The target was an antibiotic biosynthesis monooxygenase from Litoreibacter: MTINTGPQVAEIVTFTLKDGTDQSAFLATLRATQSWVDGMPGFLGRQVTRGADGRWTDNILWANAACAKAAQDSFGRQTFAPDMGEALNHETLEMRHETVFMAAP

The starting binder was an antibody Fv: VH: EVQLVQSGAEVKKPGESLKISCKGSGYTFTDYYIGWVRQMPGKGLEWMGDINPGNGETYYSEKFKVQVTISADKSISTAYLQWSSLKASDTAMYYCARDYLGGSMNLVYWGQGTLVTVSS VL: DIVMTQTPLSLSVTPGQPASISCRSSQSLHDLAGKNQLHWYLQKPGQSPQLLIYEASNRAEGVPDRFSGSGSGTDFTLKISRVEAEDVGVYYCMQGLFAPATFGQGTKVEIK

Folding the sequences together gives this model.
């Protein structure tokens, strides 16, 4: 599983949706992102969660930082990207990359 | 020094094919996207699409995706824009451009342009 | 596609006077890193476009400090504090956040 060079990277994105966002359209867009990320080199796993306060967390595990960056560079070229951008409340949008020290199945 | 050098001006008739080129130098060609921009006579700039020369992945603006083909030959550091059947409406200046940081489509380095004239 | 709207579409400016160009996007240009993917270009007569300002407010290398960019989200401004003869041409804003990258209509700046 971890045979790639360099440490694994967690990409953690937190956000809320804009008021009035159609949730079924957002979930369809989210599914489209999964089809894309499945094909990206170094994709290792993903969890998308929502808290009771309406804050979403998208946590993607990448084999290394270079893979995470390549995915980030590719994202803006995907047909679903404007739909994601329109759905998210950019005032609450945060992203960080963190080195993975431990992961378990 | 980063340079993008494009092929020379072309005069063509409707229905003919054409392939114009953009040769990059002064950098690692496969590390950056190359984009193509159209400027019709007296008009503004239109982004047509780009290519990642490292893996061949392309994106086309919907307006252009059935009209042109974008490709690259990384062995000679060259990107291409190609028409199978030109129309008079394809008359324009065509620029290639390279992004600065990848992903952002921040077009920092521009070729000199290739004027394509299509007339009956 | 993200629509970019520039105003005005043309300016006639006395040398030494300021100029201001507005660019508005149909959606926020903030990326995940919090940077605005909005860029300004100048196309001088007979030349290729050249980058002036990237990420809303950063001057490209070699660009004089009389050029400044500001704004965030959907509203952006390019200012020239004192217009010089060499500043003549067409100014474009462009969003580079999502493909297709899109340009504003252009603002033609002339000396009167």
């Amino acid at each position: 599983m971890t045979i790639n060079t360099g440490p694994q990277v967690a990409e953690i994105v937190t956000f809320t949706l804009k008021d009035g966002t159609d949730q079924s359209a957002f979930l369809a867009t989210l599914r489209a992102t999964q089809s894309w990320v499945d094909g990206m080199p170094g994709f290792l796993g993903r969890q998308v969660t929502r808290g009771a306060d309406g804050r979403w967390t998208d946590n993607i595990l990448w084999a290394n930082a270079a893979c995470a960056k390549a995915a980030q560079d590719s994202f803006g070229r995907q047909t679903f990207a404007p739909d994601m951008g329109e759905a998210l409340n950019h005032e609450t949008l945060e992203m960080r990359h963190e080195t993975v020290f431990m992961a378990a199945p | 020094e980063v340079q993008l050098v494009q092929s020379g001006a072309e005069v063509k008739k409707p229905g003919e094919s054409l392939k114009i080129s953009c040769k990059g130098s002064g950098y690692t060609f496969t590390d950056y996207y190359i984009g193509w921009v159209r400027q019709m006579p007296g008009k503004g700039l239109e982004w047509m699409g780009d290519i990642n020369p490292g893996n061949g992945e392309t994106y086309y603006s919907e307006k252009f995706k059935v009209q042109v083909t974008i490709s690259a030959d990384k062995s000679i550091s060259t990107a291409y824009l190609q028409w199978s059947s030109l129309k008079a409406s394809d008359t324009a200046m065509y620029y290639c451009a390279r992004d600065y940081l990848g992903g952002s489509m921040n077009l920092v380095y521009w070729g000199q342009g290739t004027l394509v004239t299509v007339s009956s | 596609d993200i629509v970019m709207t520039q105003t005005p579409l043309s300016l006639s400016v006395t040398p030494g006077q300021p100029a201001s160009i507005s660019c508005r996007s149909s959606q926020s240009l903030h990326d995940l890193a919090g940077k605005n993917q909005l860029h300004w270009y100048l196309q001088k007569p007979g030349q290729s476009p050249q980058l002036l300002i990237y990420e809303a407010s950063n001057r490209a290398e070699g660009v004089p400090d009389r050029f400044s960019g500001s704004g965030s989200g959907t509203d952006f401004t390019l200012k020239i504090s004192r217009v010089e003869a060499e500043d003549v041409g067409v100014y474009y804003c462009m969003q580079g956040l999502f493909a297709p990258a899109t340009f504003g209509q252009g603002t033609k700046v002339e000396i009167k």

Binder residues carry the prefix H: (heavy) or L: (light) and are numbered sequentially along each chain, while target residues have no prefix. Nothing was measured in a lab: every structure and outcome was a computed prediction.

The site was mostly helical and centred on the target's R77. H:D50 formed a salt bridge with it, the H:G103 backbone hydrogen-bonded to it, and H:Y33, H:Y59 and L:A99 surrounded it. Backbone hydrogen bonds also joined L:A99 to G76 and H:L101 to K69. L:F98 lay across F75, G76, A81, P82 and G85, while L:S28 met H90 and L:L32 rested against L93 and M95.

The first mutant combined Y to R at position H:59 with G to N at position H:103. Computationally, it bound far less favorably than the starting design. Both original residues had engaged R77, and the mutant could not be placed reliably. Charge repulsion from the new arginine or crowding by the asparagine may have been responsible.

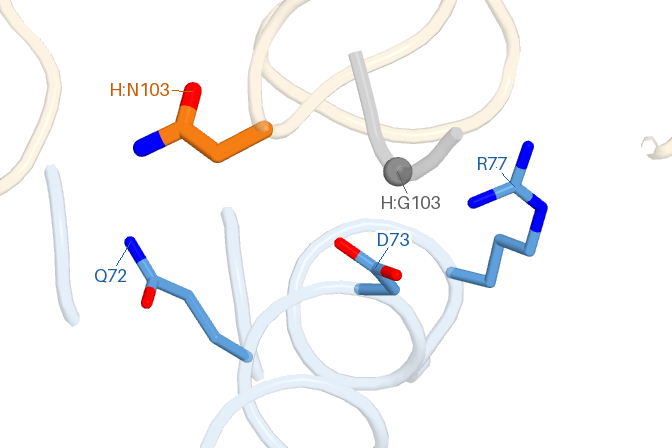
G to N at position H:103, overlaid on the earlier pose, with the old residue gray, the new one orange and target Q72, D73 and R77 blue. The close-ups each come from a single predicted structure, whose polar contacts are dashed; some don't hold up in repeat predictions, and the text doesn't count them.

Taken on its own, Q to I at position L:27 appeared to disfavor predicted binding. This CDR-L1 glutamine had grazed P82, G85 and E86, and the mutant's placement was uncertain. A polar amide probably suited the neighborhood of acidic E86 better than a branched hydrocarbon did.

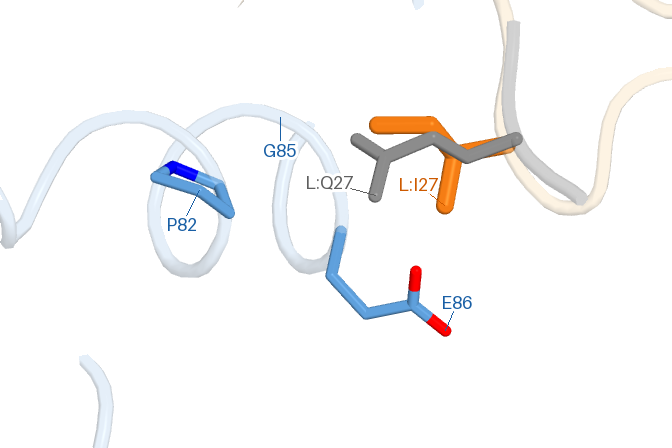
Q to I at position L:27, with target P82, G85 and E86.

Per the model, F to Y at position L:98 probably boosted affinity, and this mutant became the current lead. The CDR-L3 ring kept A81 and P82 but no longer lay against F75, G76 or G85. The hydroxyl may have favored a more exposed placement, though it showed no hydrogen bond to the target that would explain the gain.

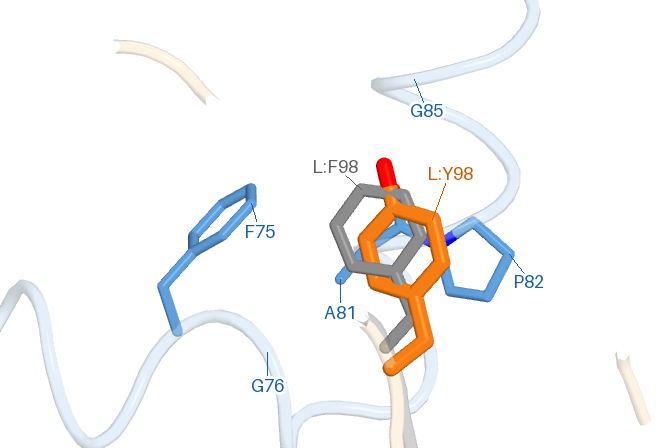
F to Y at position L:98, with target F75, G76, A81, P82 and G85.

L to H at position L:97 was flagged for a possible loss of predicted affinity against the current lead. Both residues only brushed G76, so the contacts left the decline unexplained.

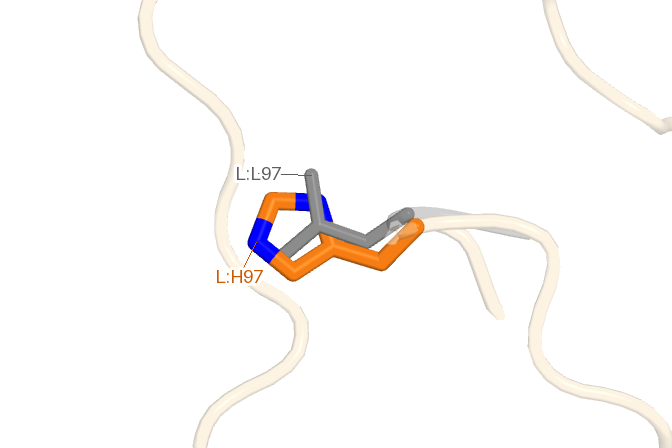
L to H at position L:97, with no target residue near enough to draw.

Computationally, the binder carrying G to V at position H:103 bound less favorably than the current lead. In that lead, the glycine backbone hydrogen-bonded to D73. Valine lost this bond and merely skimmed Q72 and D73, and a new contact between L:L32 and F75 did not compensate. A branched side chain plausibly restricted a CDR-H3 conformation that glycine allowed.

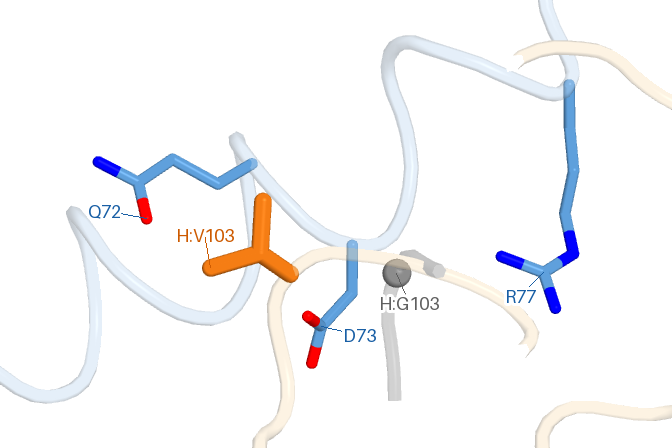
G to V at position H:103, with target Q72, D73 and R77.

Taken together, S to G at position H:104 and L to V at position L:97 appeared to favor predicted binding, and both entered the current lead. The serine had made no lasting target contact, whereas the glycine backbone hydrogen-bonded to R77. Valine, like leucine, only grazed G76. Elsewhere, L:H30 gained backbone and side-chain hydrogen bonds to H90, and L:L32 reached F75. A more flexible CDR-H3 may have helped the Fv settle, but neither mutation was tested alone.

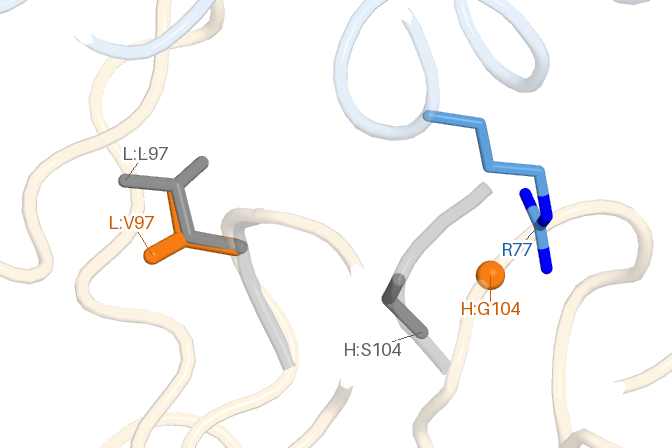
S to G at position H:104 and L to V at position L:97, with target R77.

Per the model, Y to F at position H:33 with S to R at position L:28 probably lowered affinity. The phenylalanine stayed against R77 and added D73, while the light contact at L:28 shifted from E86 to H90. L:H30 lost both hydrogen bonds to H90, suggesting a disturbed CDR-L1, although either mutation could have contributed.

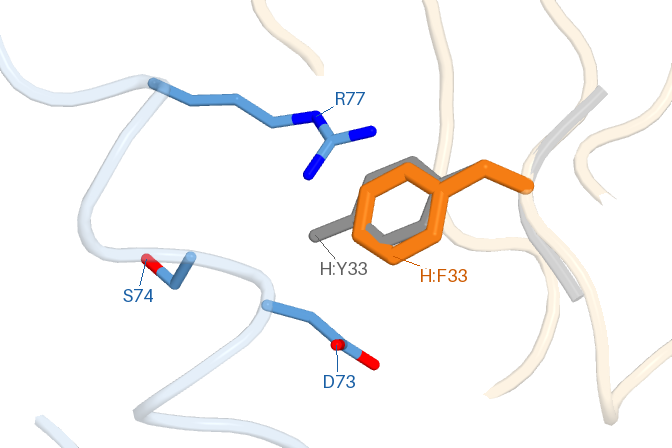
Y to F at position H:33, with target D73, S74 and R77.

D to Q at position L:31 was flagged for a large loss of predicted affinity. Aspartate had lightly touched H90 and L93, and glutamine kept only L93. Neighboring L:H30 lost its side-chain hydrogen bond to H90, while L:Q27 gained contact with P82. The short, acidic side chain may have held CDR-L1 in shape, since its own contacts seemed too slight to explain the drop.

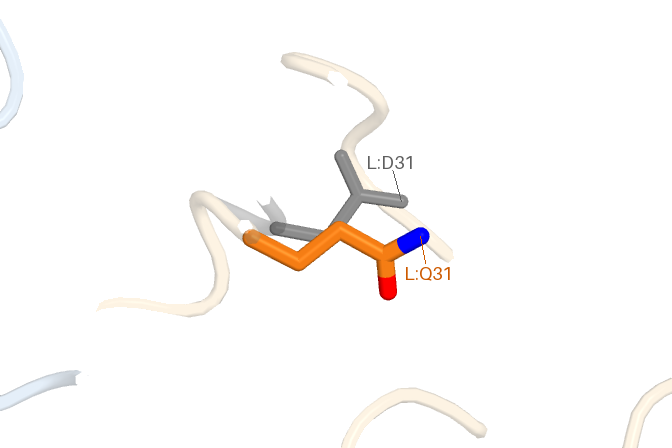
D to Q at position L:31, with no target residue near enough to draw.

Computationally, the binder carrying Y to F at position H:33 and A to L at position L:99 bound less favorably than the current lead. Both positions still met R77, and the backbone bond from L:99 to G76 survived, so the contacts offered no explanation. Both mutants containing H:F33 had fared worse, but each carried a second mutation.

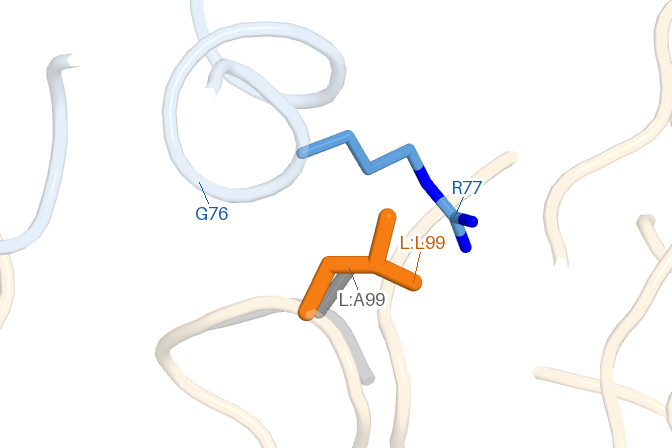
A to L at position L:99, with target G76 and R77.

On its own, G to S at position H:56 appeared neutral for predicted binding and was not kept. Neither residue engaged the target steadily, consistent with this part of CDR-H2 lying outside the interface.

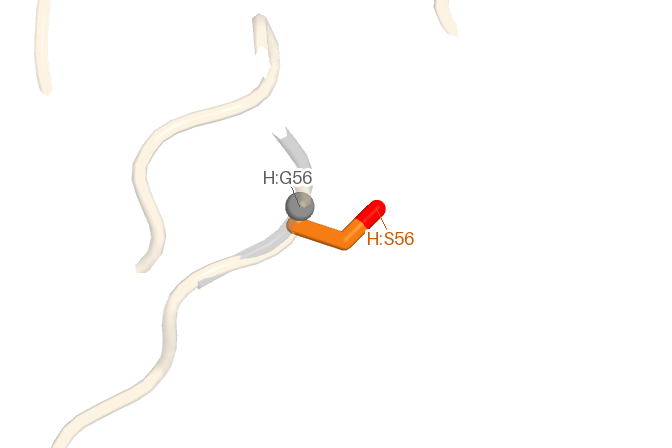
G to S at position H:56, with no target residue near enough to draw.

Per the model, Y to H at position H:59 probably did not alter affinity, and the current lead stood. Histidine lay against R77 as tyrosine had, and L:A33 picked up M95. Either flat ring seemed able to flank the arginine.

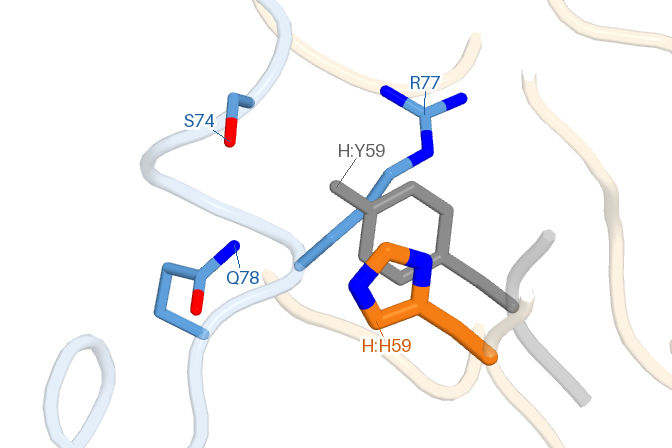
Y to H at position H:59, with target S74, R77 and Q78.

H to V at position L:30 was flagged for a possible loss of predicted affinity. Valine still rested on H90 but made neither of histidine's hydrogen bonds to it. That loss probably outweighed a new hydrogen bond between H:Y59 and Q78.

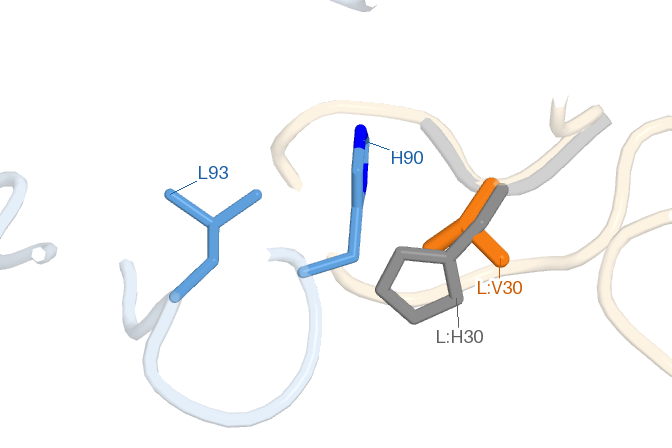
H to V at position L:30, with target H90 and L93.

Computationally, the binder carrying A to D at position L:99 bound less favorably than the current lead. Aspartate kept the backbone bond to G76 and the contact with R77, and even added a salt bridge to that arginine. With H:D50 already positioned to pair with R77, stripping water from a second carboxylate may have cost more than it returned. Limited room would also fit both this mutant and the earlier leucine.

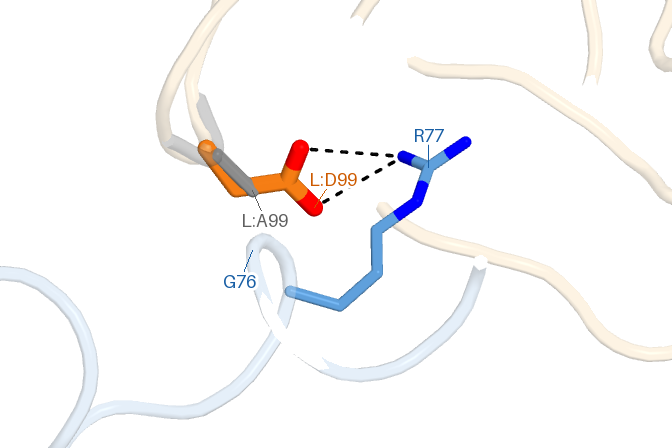
A to D at position L:99, with target G76 and R77.

Taken alone, V to G at position H:108 appeared to favor predicted binding and was carried into the current lead. Neither residue, near the end of CDR-H3, held a target contact. The gain was presumably indirect, perhaps through the loop's conformation.

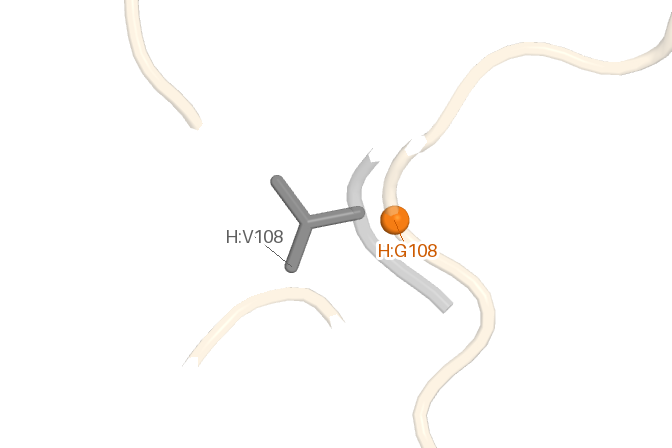
V to G at position H:108, with no target residue near enough to draw.

Per the model, H to L at position L:30 probably left affinity unchanged, so histidine stayed. In the current lead, it lay against H90 and hydrogen-bonded to it through its side chain. Leucine kept the packing and made a backbone hydrogen bond instead. Set beside valine, this suggested that retaining a bond to H90 mattered more than the imidazole itself.

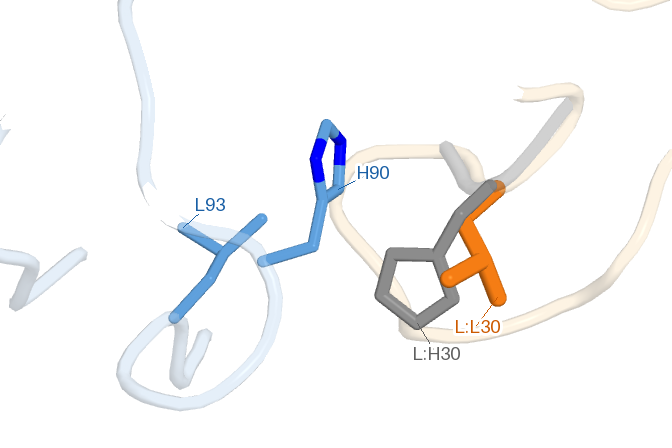
H to L at position L:30, with target H90 and L93.

G to T at position H:104 with Y to W at position L:98 was flagged for a large loss of predicted affinity. Threonine preserved the backbone bond to R77. Tryptophan spread beyond A81 and P82 onto F75, G76 and G85, as phenylalanine once had, and the hydrogen bonds from L:Q27 to E86 and L:H30 to H90 disappeared. The larger ring may have displaced CDR-L1, but strain from the branched threonine could not be excluded.

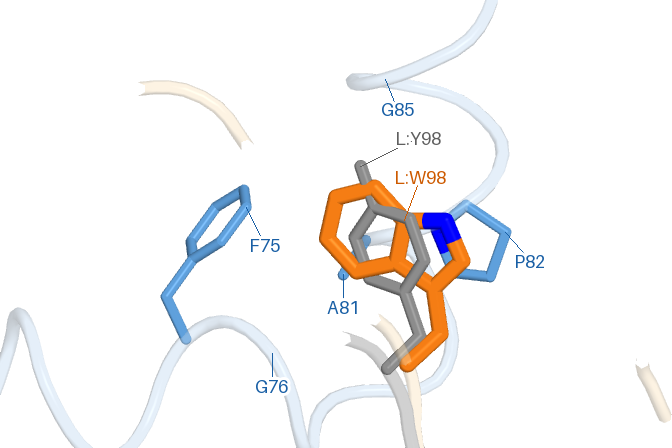
Y to W at position L:98, with target F75, G76, A81, P82 and G85.

Computationally, the binder carrying G to H at position H:104 bound comparably to the current lead, which was retained. The hydrogen bond to R77 persisted, presumably because it came from the backbone. Glycine was therefore not essential here.

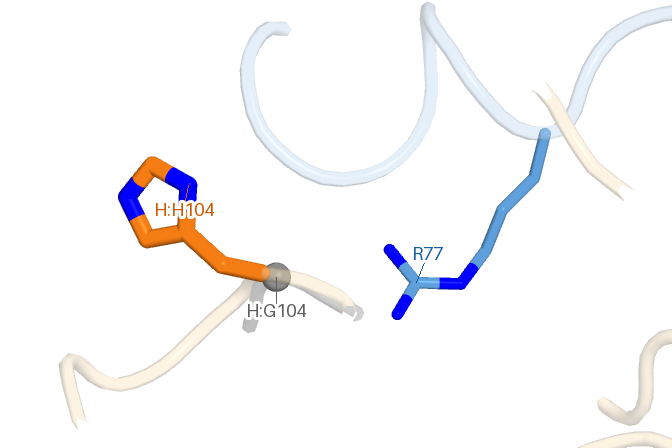
G to H at position H:104, with target R77.

The best design combined F to Y at position L:98, S to G at position H:104, L to V at position L:97 and V to G at position H:108. Its interface was confidently modelled, and it was predicted to bind far better than the start: VH: EVQLVQSGAEVKKPGESLKISCKGSGYTFTDYYIGWVRQMPGKGLEWMGDINPGNGETYYSEKFKVQVTISADKSISTAYLQWSSLKASDTAMYYCARDYLGGGMNLGYWGQGTLVTVSS VL: DIVMTQTPLSLSVTPGQPASISCRSSQSLHDLAGKNQLHWYLQKPGQSPQLLIYEASNRAEGVPDRFSGSGSGTDFTLKISRVEAEDVGVYYCMQGVYAPATFGQGTKVEIK

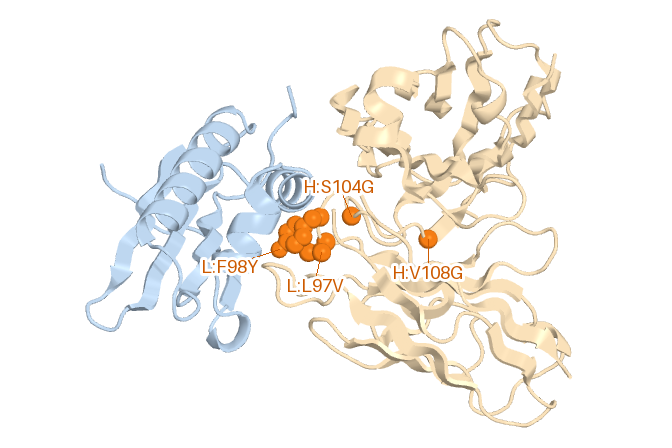
The final complex, with the target pale blue, the binder pale orange and side chains that differ from the start as orange spheres.

Overall, the predictions favored enclosing R77 with one acid at H:50, rings at H:33 and H:59, methionine at H:105 and backbone hydrogen bonds from H:103 and H:104. Glycine was preferred at H:103 and, away from the target, at H:108, while glycine or histidine served at H:104. On the light chain, they favored a small alanine at L:99 beside G76 and R77, and tyrosine at L:98 against A81 and P82. CDR-L1 completed the interface with polar L:Q27 toward E86, hydrophobic L:L32 on F75 and L93, and histidine or leucine at L:30 bonded to H90, with aspartate retained at L:31.

The predictions argued against valine at H:103 or L:30, isoleucine at L:27, histidine at L:97, an acid at L:99 and especially glutamine at L:31. Mutations that fared badly only in pairs, such as arginine at H:59, phenylalanine at H:33 and tryptophan at L:98, remained suspect. Preserving the hydrogen bonds around R77 and H90 appeared to count for more than adding bulk or charge.